Editing an antibody Fv against NapD

The binder covers a surface of the Niveibacterium chaperone NapD made mostly of β-strands, where valines, tyrosines and a histidine lie among charged residues. All structures and binding effects described here are computed predictions, and none has been measured.

Target sequence: MRIVGLVLRAKPMHLDAVCASLAALPGVELHVRDDSEGKLVVTVEDLPGHGTTETLTQVQLVPHLVCTTLAYEYADDATSDNPPDLSRASATPA

Starting Fv: VH: QVQLVQSGAEVVKPGASVKVSCKASGYTIANYETHWVRQAPGQGLEWIGSIFLPVDYTNYAQKFQGRATLTVDTSISTAYMELSRLRSDDTAVYYCTRNVQYRHYRIDVWGKGTTVTVSS VL: DIVMTQTPLSLSVTPGQPASISCKSSQSRGPYGSPIEYSWYLQKPGQSPQSLIYKISNRFSGVPDRFSGSGSGTDFTLKISRVEAEDVGVYYCGQNSSFPVTFGSGTKVEIK

Computed backbone of the complex, before any changes:
Amino acid sequence: MRIVGLVLRAKPMHLDAVCASLAALPGVELHVRDDSEGKLVVTVEDLPGHGTTETLTQVQLVPHLVCTTLAYEYADDATSDNPPDLSRASATPA
Amino acid sequence: QVQLVQSGAEVVKPGASVKVSCKASGYTIANYETHWVRQAPGQGLEWIGSIFLPVDYTNYAQKFQGRATLTVDTSISTAYMELSRLRSDDTAVYYCTRNVQYRHYRIDVWGKGTTVTVSS
Amino acid sequence: DIVMTQTPLSLSVTPGQPASISCKSSQSRGPYGSPIEYSWYLQKPGQSPQSLIYKISNRFSGVPDRFSGSGSGTDFTLKISRVEAEDVGVYYCGQNSSFPVTFGSGTKVEIK
């Protein structure tokens, strides 16, 4: 299971539309919206039947995006909604 | 296991600066926001700011804007909070925390705190 | 800034009896229209805070099921079904989904 953090940029006038498009994508969560920089920070998470590669492609097709930057990647803690013991989660084989 | 280990107590004079460290273990510090919260003697919790270095995002409470500086050194898994132009009402315990920013937004791990005493 | 108003300021409880702490926020939604996510924390005497509840009703791992959270809109509640000696401390509500992050003033829970 992968979680990928993205920085998305769009003109500030388009951010509402971009956020609406992102909300329709399963496994995508908005963490930061900065209208002054036209910047969004989202995570894309592996879901059963919807891998991060497919979802990343759908994100890249969202209208009005100026660029998409992979900012960070996080592995394999999707087994619990509660805050995990990450030392055990990060030790899980791929 | 996940934990945050903070630097030891500090006694400083008014007008000086202090830099508190917060070493993260059991996780990759760059994958989570680090928040700083303080507690003056006999008082409640007061948020100072947060930092998420990989996306170049730092945010401060207005009260601390221009005085607080948050940084992260990912090579040693350590977050720092520097507070300048200290005054007596900055005397407090300073906590670092981890914020989980996927699925459910939550502060899930607290450091043990660093006591900063500002006295003349 | 989202103001968190917490009541009561203190409780004195007989062991084994229930306790209830109320928290009200000044608004129910963040700057982007999403509902604010509310949390509960416990600070035991001489310790750092520990997280109990996130997103109104979800217990963190290791938190006993005698702790429950509920609420909607701007009004939410932490309940302890049977207070034990280890539950003594100051309870804070907070929100961390809208900047600045804000906390209630605290409720001190004591055993009588």

H: and L: mark the binder's heavy and light chains, and residues without a prefix, such as H31, belong to the target. Numbering is sequential along each chain. Each candidate is compared with the parent sequence, the best design up to that point.

The first candidate is H:P54→R + H:Y105→R. The CDR-H2 proline rests on Y72, while the CDR-H3 tyrosine lies against H31 and hydrogen-bonds to the L30 backbone. The result is a large predicted gain, and both edits enter the parent sequence. In a shifted pose, H:R54 touches A71 and Y72, H:R105 hydrogen-bonds to H31, and H:R103 trades its salt bridge with E45 for one with D76. Long, positive side chains may suit this acidic target, but neither edit can take the credit alone.

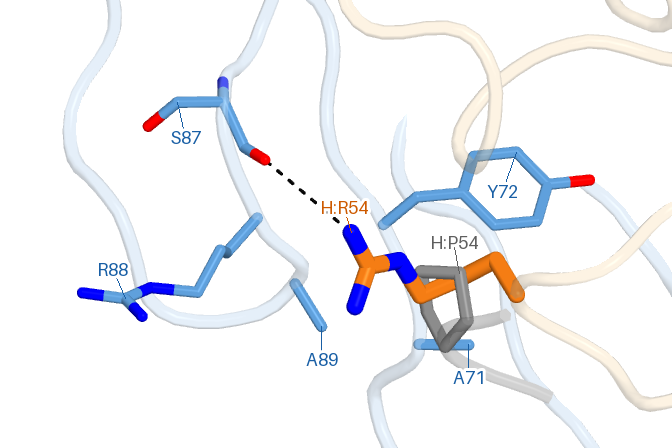
H:P54→R near A71 and Y72, with the old side chain gray, the new one orange and target residues blue. Dashes in these pictures mark polar contacts in a single prediction; some don't hold up in repeat predictions, and the text doesn't count them.

H:R106→A shortens a CDR-H3 arginine that only grazes D81. Predicted affinity decreases, so arginine stays. Alanine makes no lasting contact, and the pose moves, separating H:Y32 from Y74 and P83. The positive charge may help even without close contact.

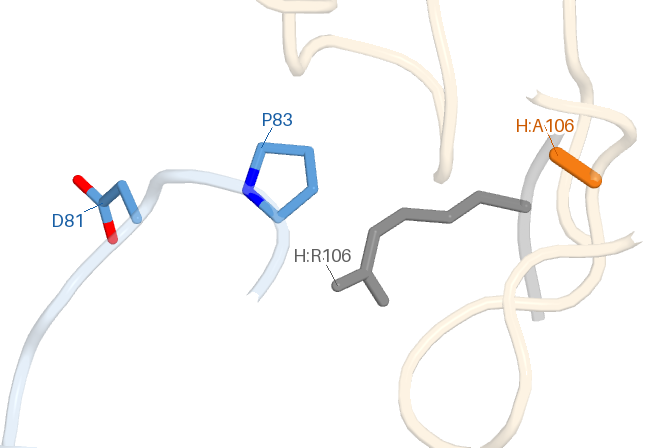
H:R106→A with D81 and P83.

In CDR-H1, H:N31→Y replaces an asparagine that touches L86 and forms backbone-mediated hydrogen bonds with it and Y74. The edit is predicted to strengthen binding and is carried forward. The tyrosine lies against Y72 and L86, and H:R54 gains a hydrogen bond to the A71 backbone. The larger side chain probably covers more nonpolar surface.

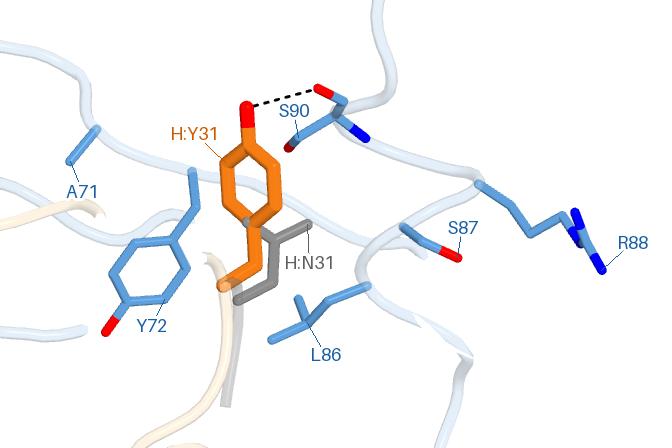
H:N31→Y with A71, Y72 and L86.

H:R106→L edits an arginine that now has no stable partner on the target. It gives a predicted loss and is dropped. Leucine finds no partner either, and H:Y57 leaves D34 as the pose shifts. Direct contacts do not explain this, though leucine and alanine both remove a positive charge.

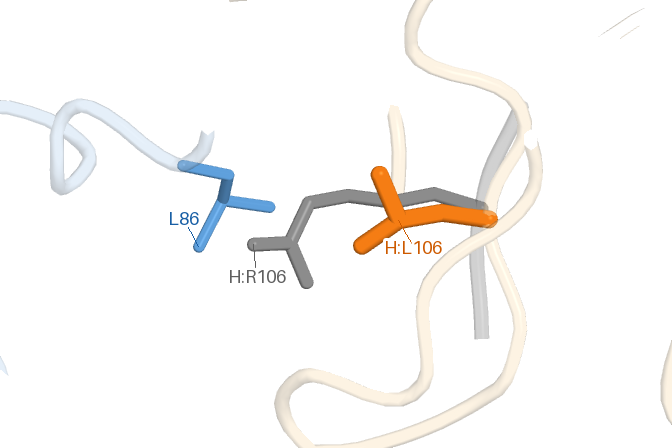
H:R106→L near L86, with the old binder laid onto the new pose.

H:Y31→K exchanges the ring lying on Y72 and L86 for a flexible, charged chain. Predicted affinity is essentially unchanged, and the parent sequence keeps tyrosine. Lysine contacts Y74, hydrogen-bonds to the E73 backbone and forms a salt bridge with D81. These contacts seem to offset the lost packing.

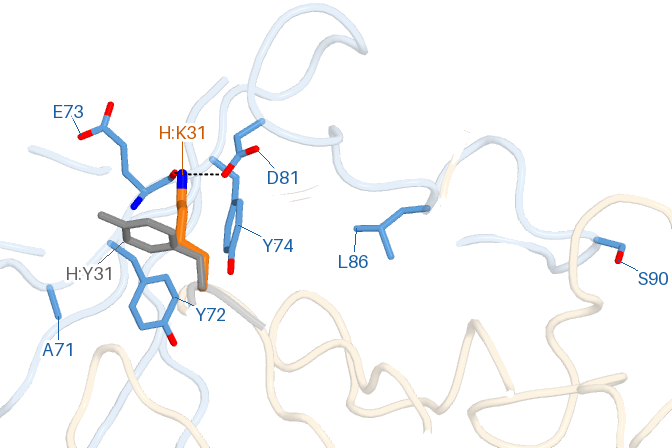
H:Y31→K with Y72, E73, Y74, D81 and L86.

H:R54→F replaces the arginine that touches A71 and hydrogen-bonds to its backbone. Predicted affinity decreases sharply, and arginine is retained. Phenylalanine sits against A71 and Y72, but its ring offers neither a hydrogen-bond donor nor a charge. Packing alone appears insufficient here.

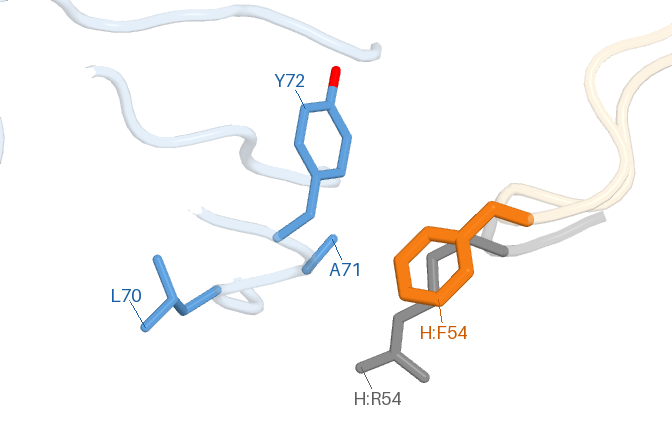
H:R54→F with L70, A71 and Y72.

H:Y27→I alters a CDR-H1 residue with no consistent target contact. The predicted effect is neutral, and the edit is not kept. Isoleucine merely brushes D85, which suggests a peripheral position.

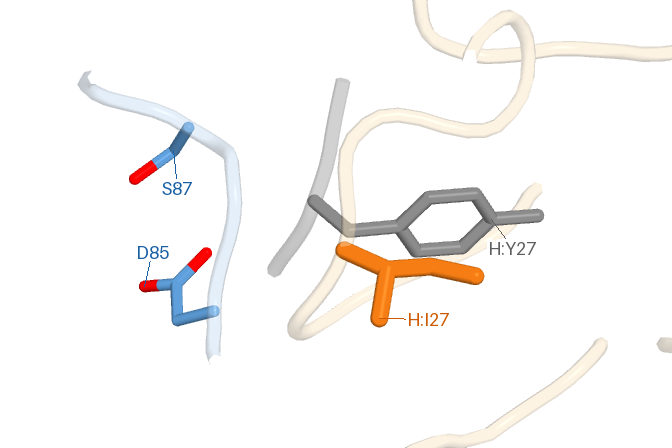
H:Y27→I with D85 and S87.

H:Y102→G removes a CDR-H3 ring that contacts I3, Y74 and P84. Predicted affinity increases, and glycine joins the parent sequence. The binder resettles, with H:G102 taking over the backbone hydrogen bond to H31 from H:Q101. That glutamine now hydrogen-bonds to Y72 and, through its backbone, to Y74. Glycine's small size and flexibility plausibly let the loop fit the strands more closely.

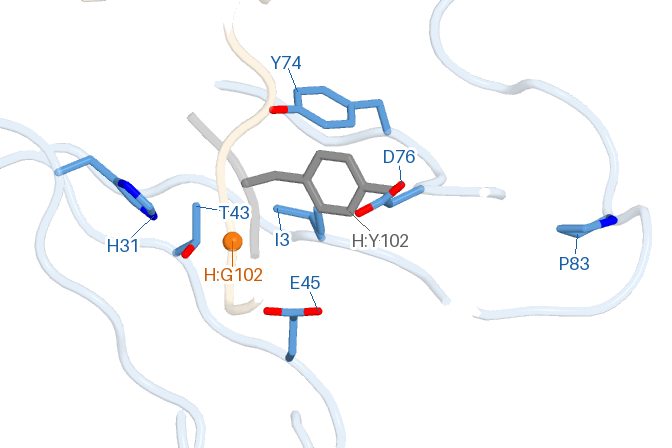
H:Y102→G with I3, H31, T43 and Y74.

H:D56→R + H:Y57→Q changes two CDR-H2 neighbours. The aspartate's backbone hydrogen-bonds to K39, and the tyrosine covers V32 and D34. The pair brings a large predicted loss and is set aside. H:R56 keeps the K39 bond and reaches P93 and A94, while H:Q57 touches V32 and hydrogen-bonds to D34 and K39. The shifted pose, however, breaks the bond from H:G102 to H31 and brings L:E37 near the like-charged E29. These costs may outweigh the new bonds, though the two edits cannot be separated.

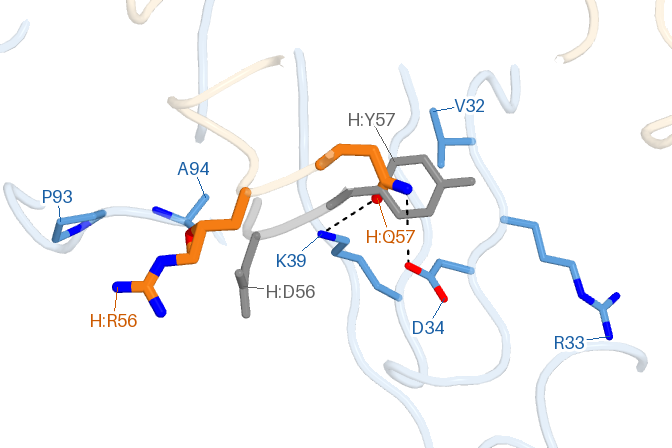
H:D56→R + H:Y57→Q with V32, D34, K39, P93 and A94.

H:Q101→Y replaces the glutamine that touches H31 and T43 and hydrogen-bonds to Y72 and Y74. This is predicted to weaken binding, so glutamine remains. The ring settles on H31, V32 and V41, but both hydrogen bonds disappear, as does the one from H:G102 to H31. The new packing apparently cannot replace that polar network.

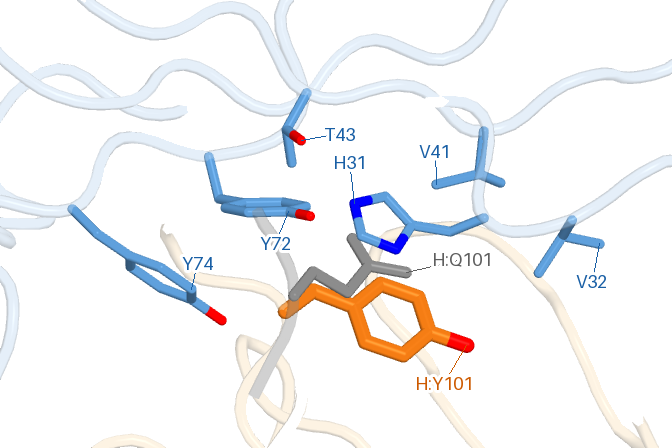
H:Q101→Y with H31, V32, V41, T43, Y72 and Y74.

H:G102→P edits the glycine whose backbone bonds to H31. A predicted loss follows, leaving the parent sequence as it is. Proline touches H31 and Y72, but the hydrogen bond is gone. Its rigid ring and lack of an amide hydrogen probably disfavor the loop arrangement that glycine allows.

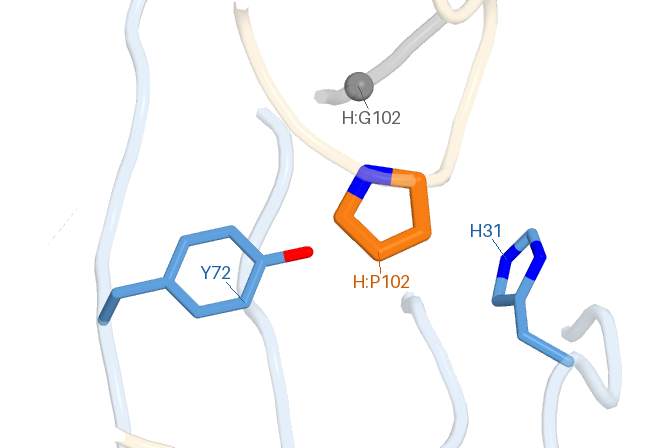
H:G102→P near H31 and Y72, with the old binder laid onto the new pose.

H:Y32→K + H:F52→I replaces aromatic residues resting on Y74 and Y72, respectively. Predicted affinity decreases greatly, and neither edit is kept. Lysine still reaches Y74, whereas isoleucine holds no steady contact. Lost ring packing is a likely cause, but each edit's share is unknown.

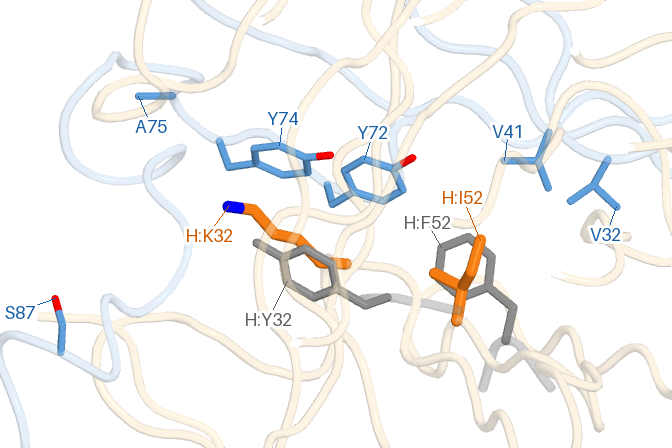
H:Y32→K + H:F52→I with V32, V41, Y72 and Y74.

H:V55→D changes a CDR-H2 valine nestled among V7, V41 and Y72, its backbone hydrogen-bonded to K39. The predicted loss is large, and valine stays. The candidate cannot be placed reliably on the target, so its contacts are unknown. Burying a carboxylate in this nonpolar patch would probably be costly.

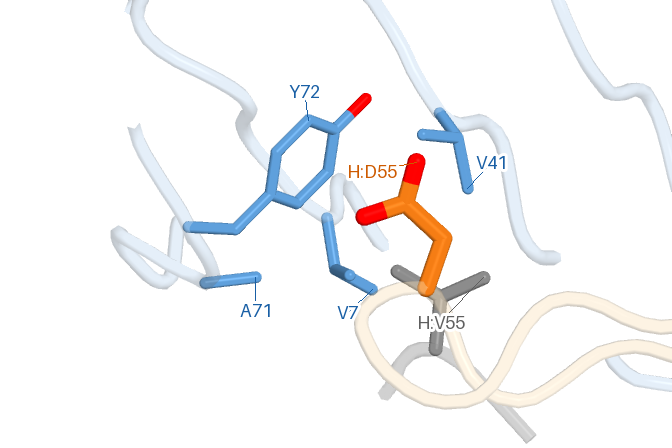
H:V55→D near V7, V41 and Y72, with the variant laid onto the earlier design's pose.

H:G102→F puts an aromatic ring where the glycine backbone bonds to H31. The edit is predicted to weaken binding and is discarded. Phenylalanine contacts I3, Y74, P83 and P84, much like the original tyrosine. The H31 bond is lost, and H:R54 and H:V55 both leave Y72. Bulk here seems to displace more useful contacts.

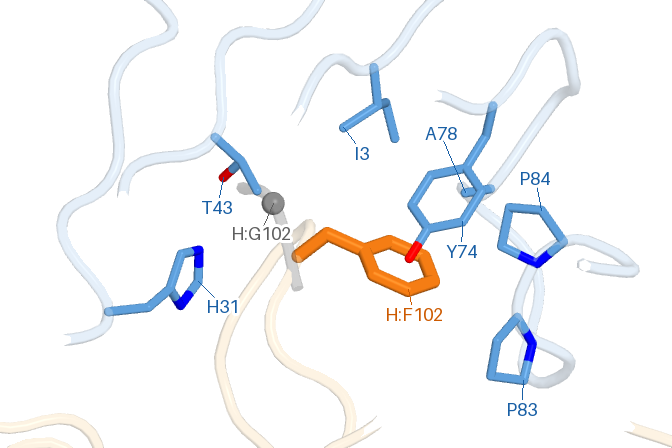
H:G102→F with I3, H31, Y74, P83 and P84.

H:Q101→P removes the side-chain amide from the residue that meets H31, T43, Y72 and Y74. Predicted affinity decreases steeply, and glutamine is kept. Proline preserves the backbone bond to Y74 and touches Y72 without hydrogen-bonding to it, while H:Y31 and H:R54 lose that ring. As with tyrosine, the missing amide may matter, and proline also constrains the loop.

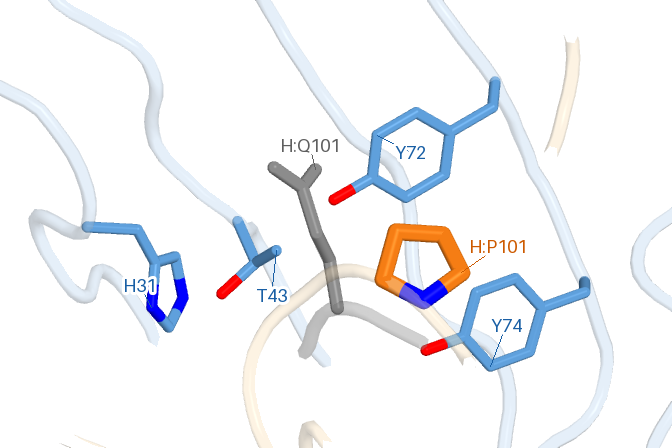
H:Q101→P with H31, T43, Y72 and Y74.

H:R54→H + H:Q101→D changes the arginine bonded to the A71 backbone and the glutamine bonded to Y72 and Y74. The outcome is a large predicted loss, and the parent sequence stands. No dependable pose emerges to explain it. The shorter side chains may miss their partners, but neither edit is isolated.

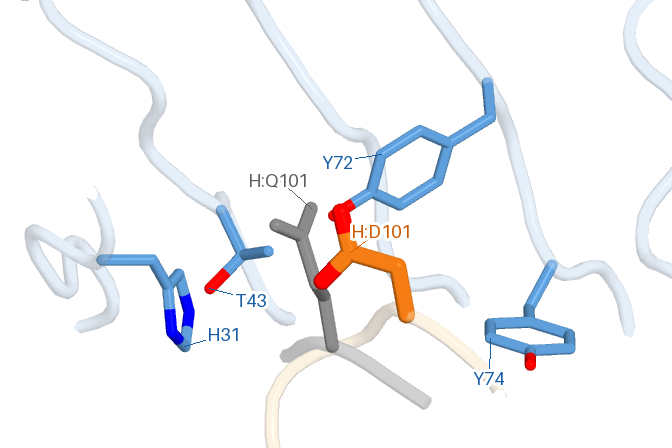
H:Q101→D with H31, T43, Y72 and Y74.

The best design overall is H:N31→Y + H:P54→R + H:Y102→G + H:Y105→R. It shows a large predicted gain over the start, with an interface modelled at moderate confidence.

Final Fv: VH: QVQLVQSGAEVVKPGASVKVSCKASGYTIAYYETHWVRQAPGQGLEWIGSIFLRVDYTNYAQKFQGRATLTVDTSISTAYMELSRLRSDDTAVYYCTRNVQGRHRRIDVWGKGTTVTVSS VL: DIVMTQTPLSLSVTPGQPASISCKSSQSRGPYGSPIEYSWYLQKPGQSPQSLIYKISNRFSGVPDRFSGSGSGTDFTLKISRVEAEDVGVYYCGQNSSFPVTFGSGTKVEIK

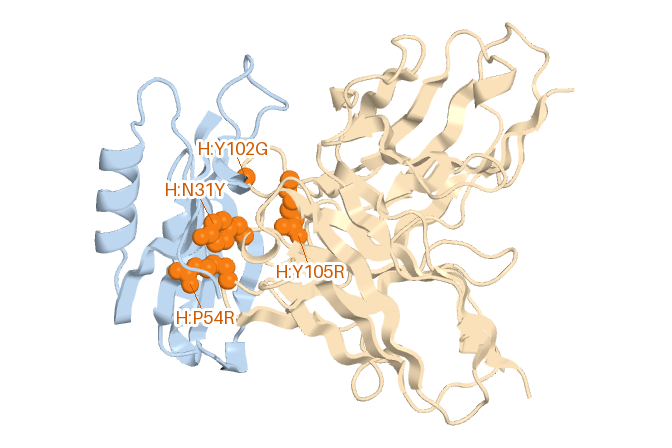
The final complex, with the target pale blue, the binder pale orange and side chains that differ from the start as orange spheres.

The predictions favor a binder whose heavy chain surrounds Y72 and hydrogen-bonds to the nearby strands. In CDR-H2, that means a nonpolar H:V55 against V7 and V41, and H:R54 reaching the A71 backbone. The aromatic H:Y32, H:F52 and H:Y57 look worth keeping, although each is changed only as part of a pair. At H:31, tyrosine improves on asparagine, and lysine serves about as well as tyrosine.

In CDR-H3, the predictions favor the amide of H:Q101 beside a small, flexible H:G102, together bonding to H31, Y72 and Y74. Arginine is preferred at H:106, where it ends up paired with D76. H:R105 also bonds to H31, though its own contribution is untested. The changes to avoid are a negative charge at H:55, a purely nonpolar side chain at H:54 or H:106, and proline or an aromatic ring at H:101 or H:102.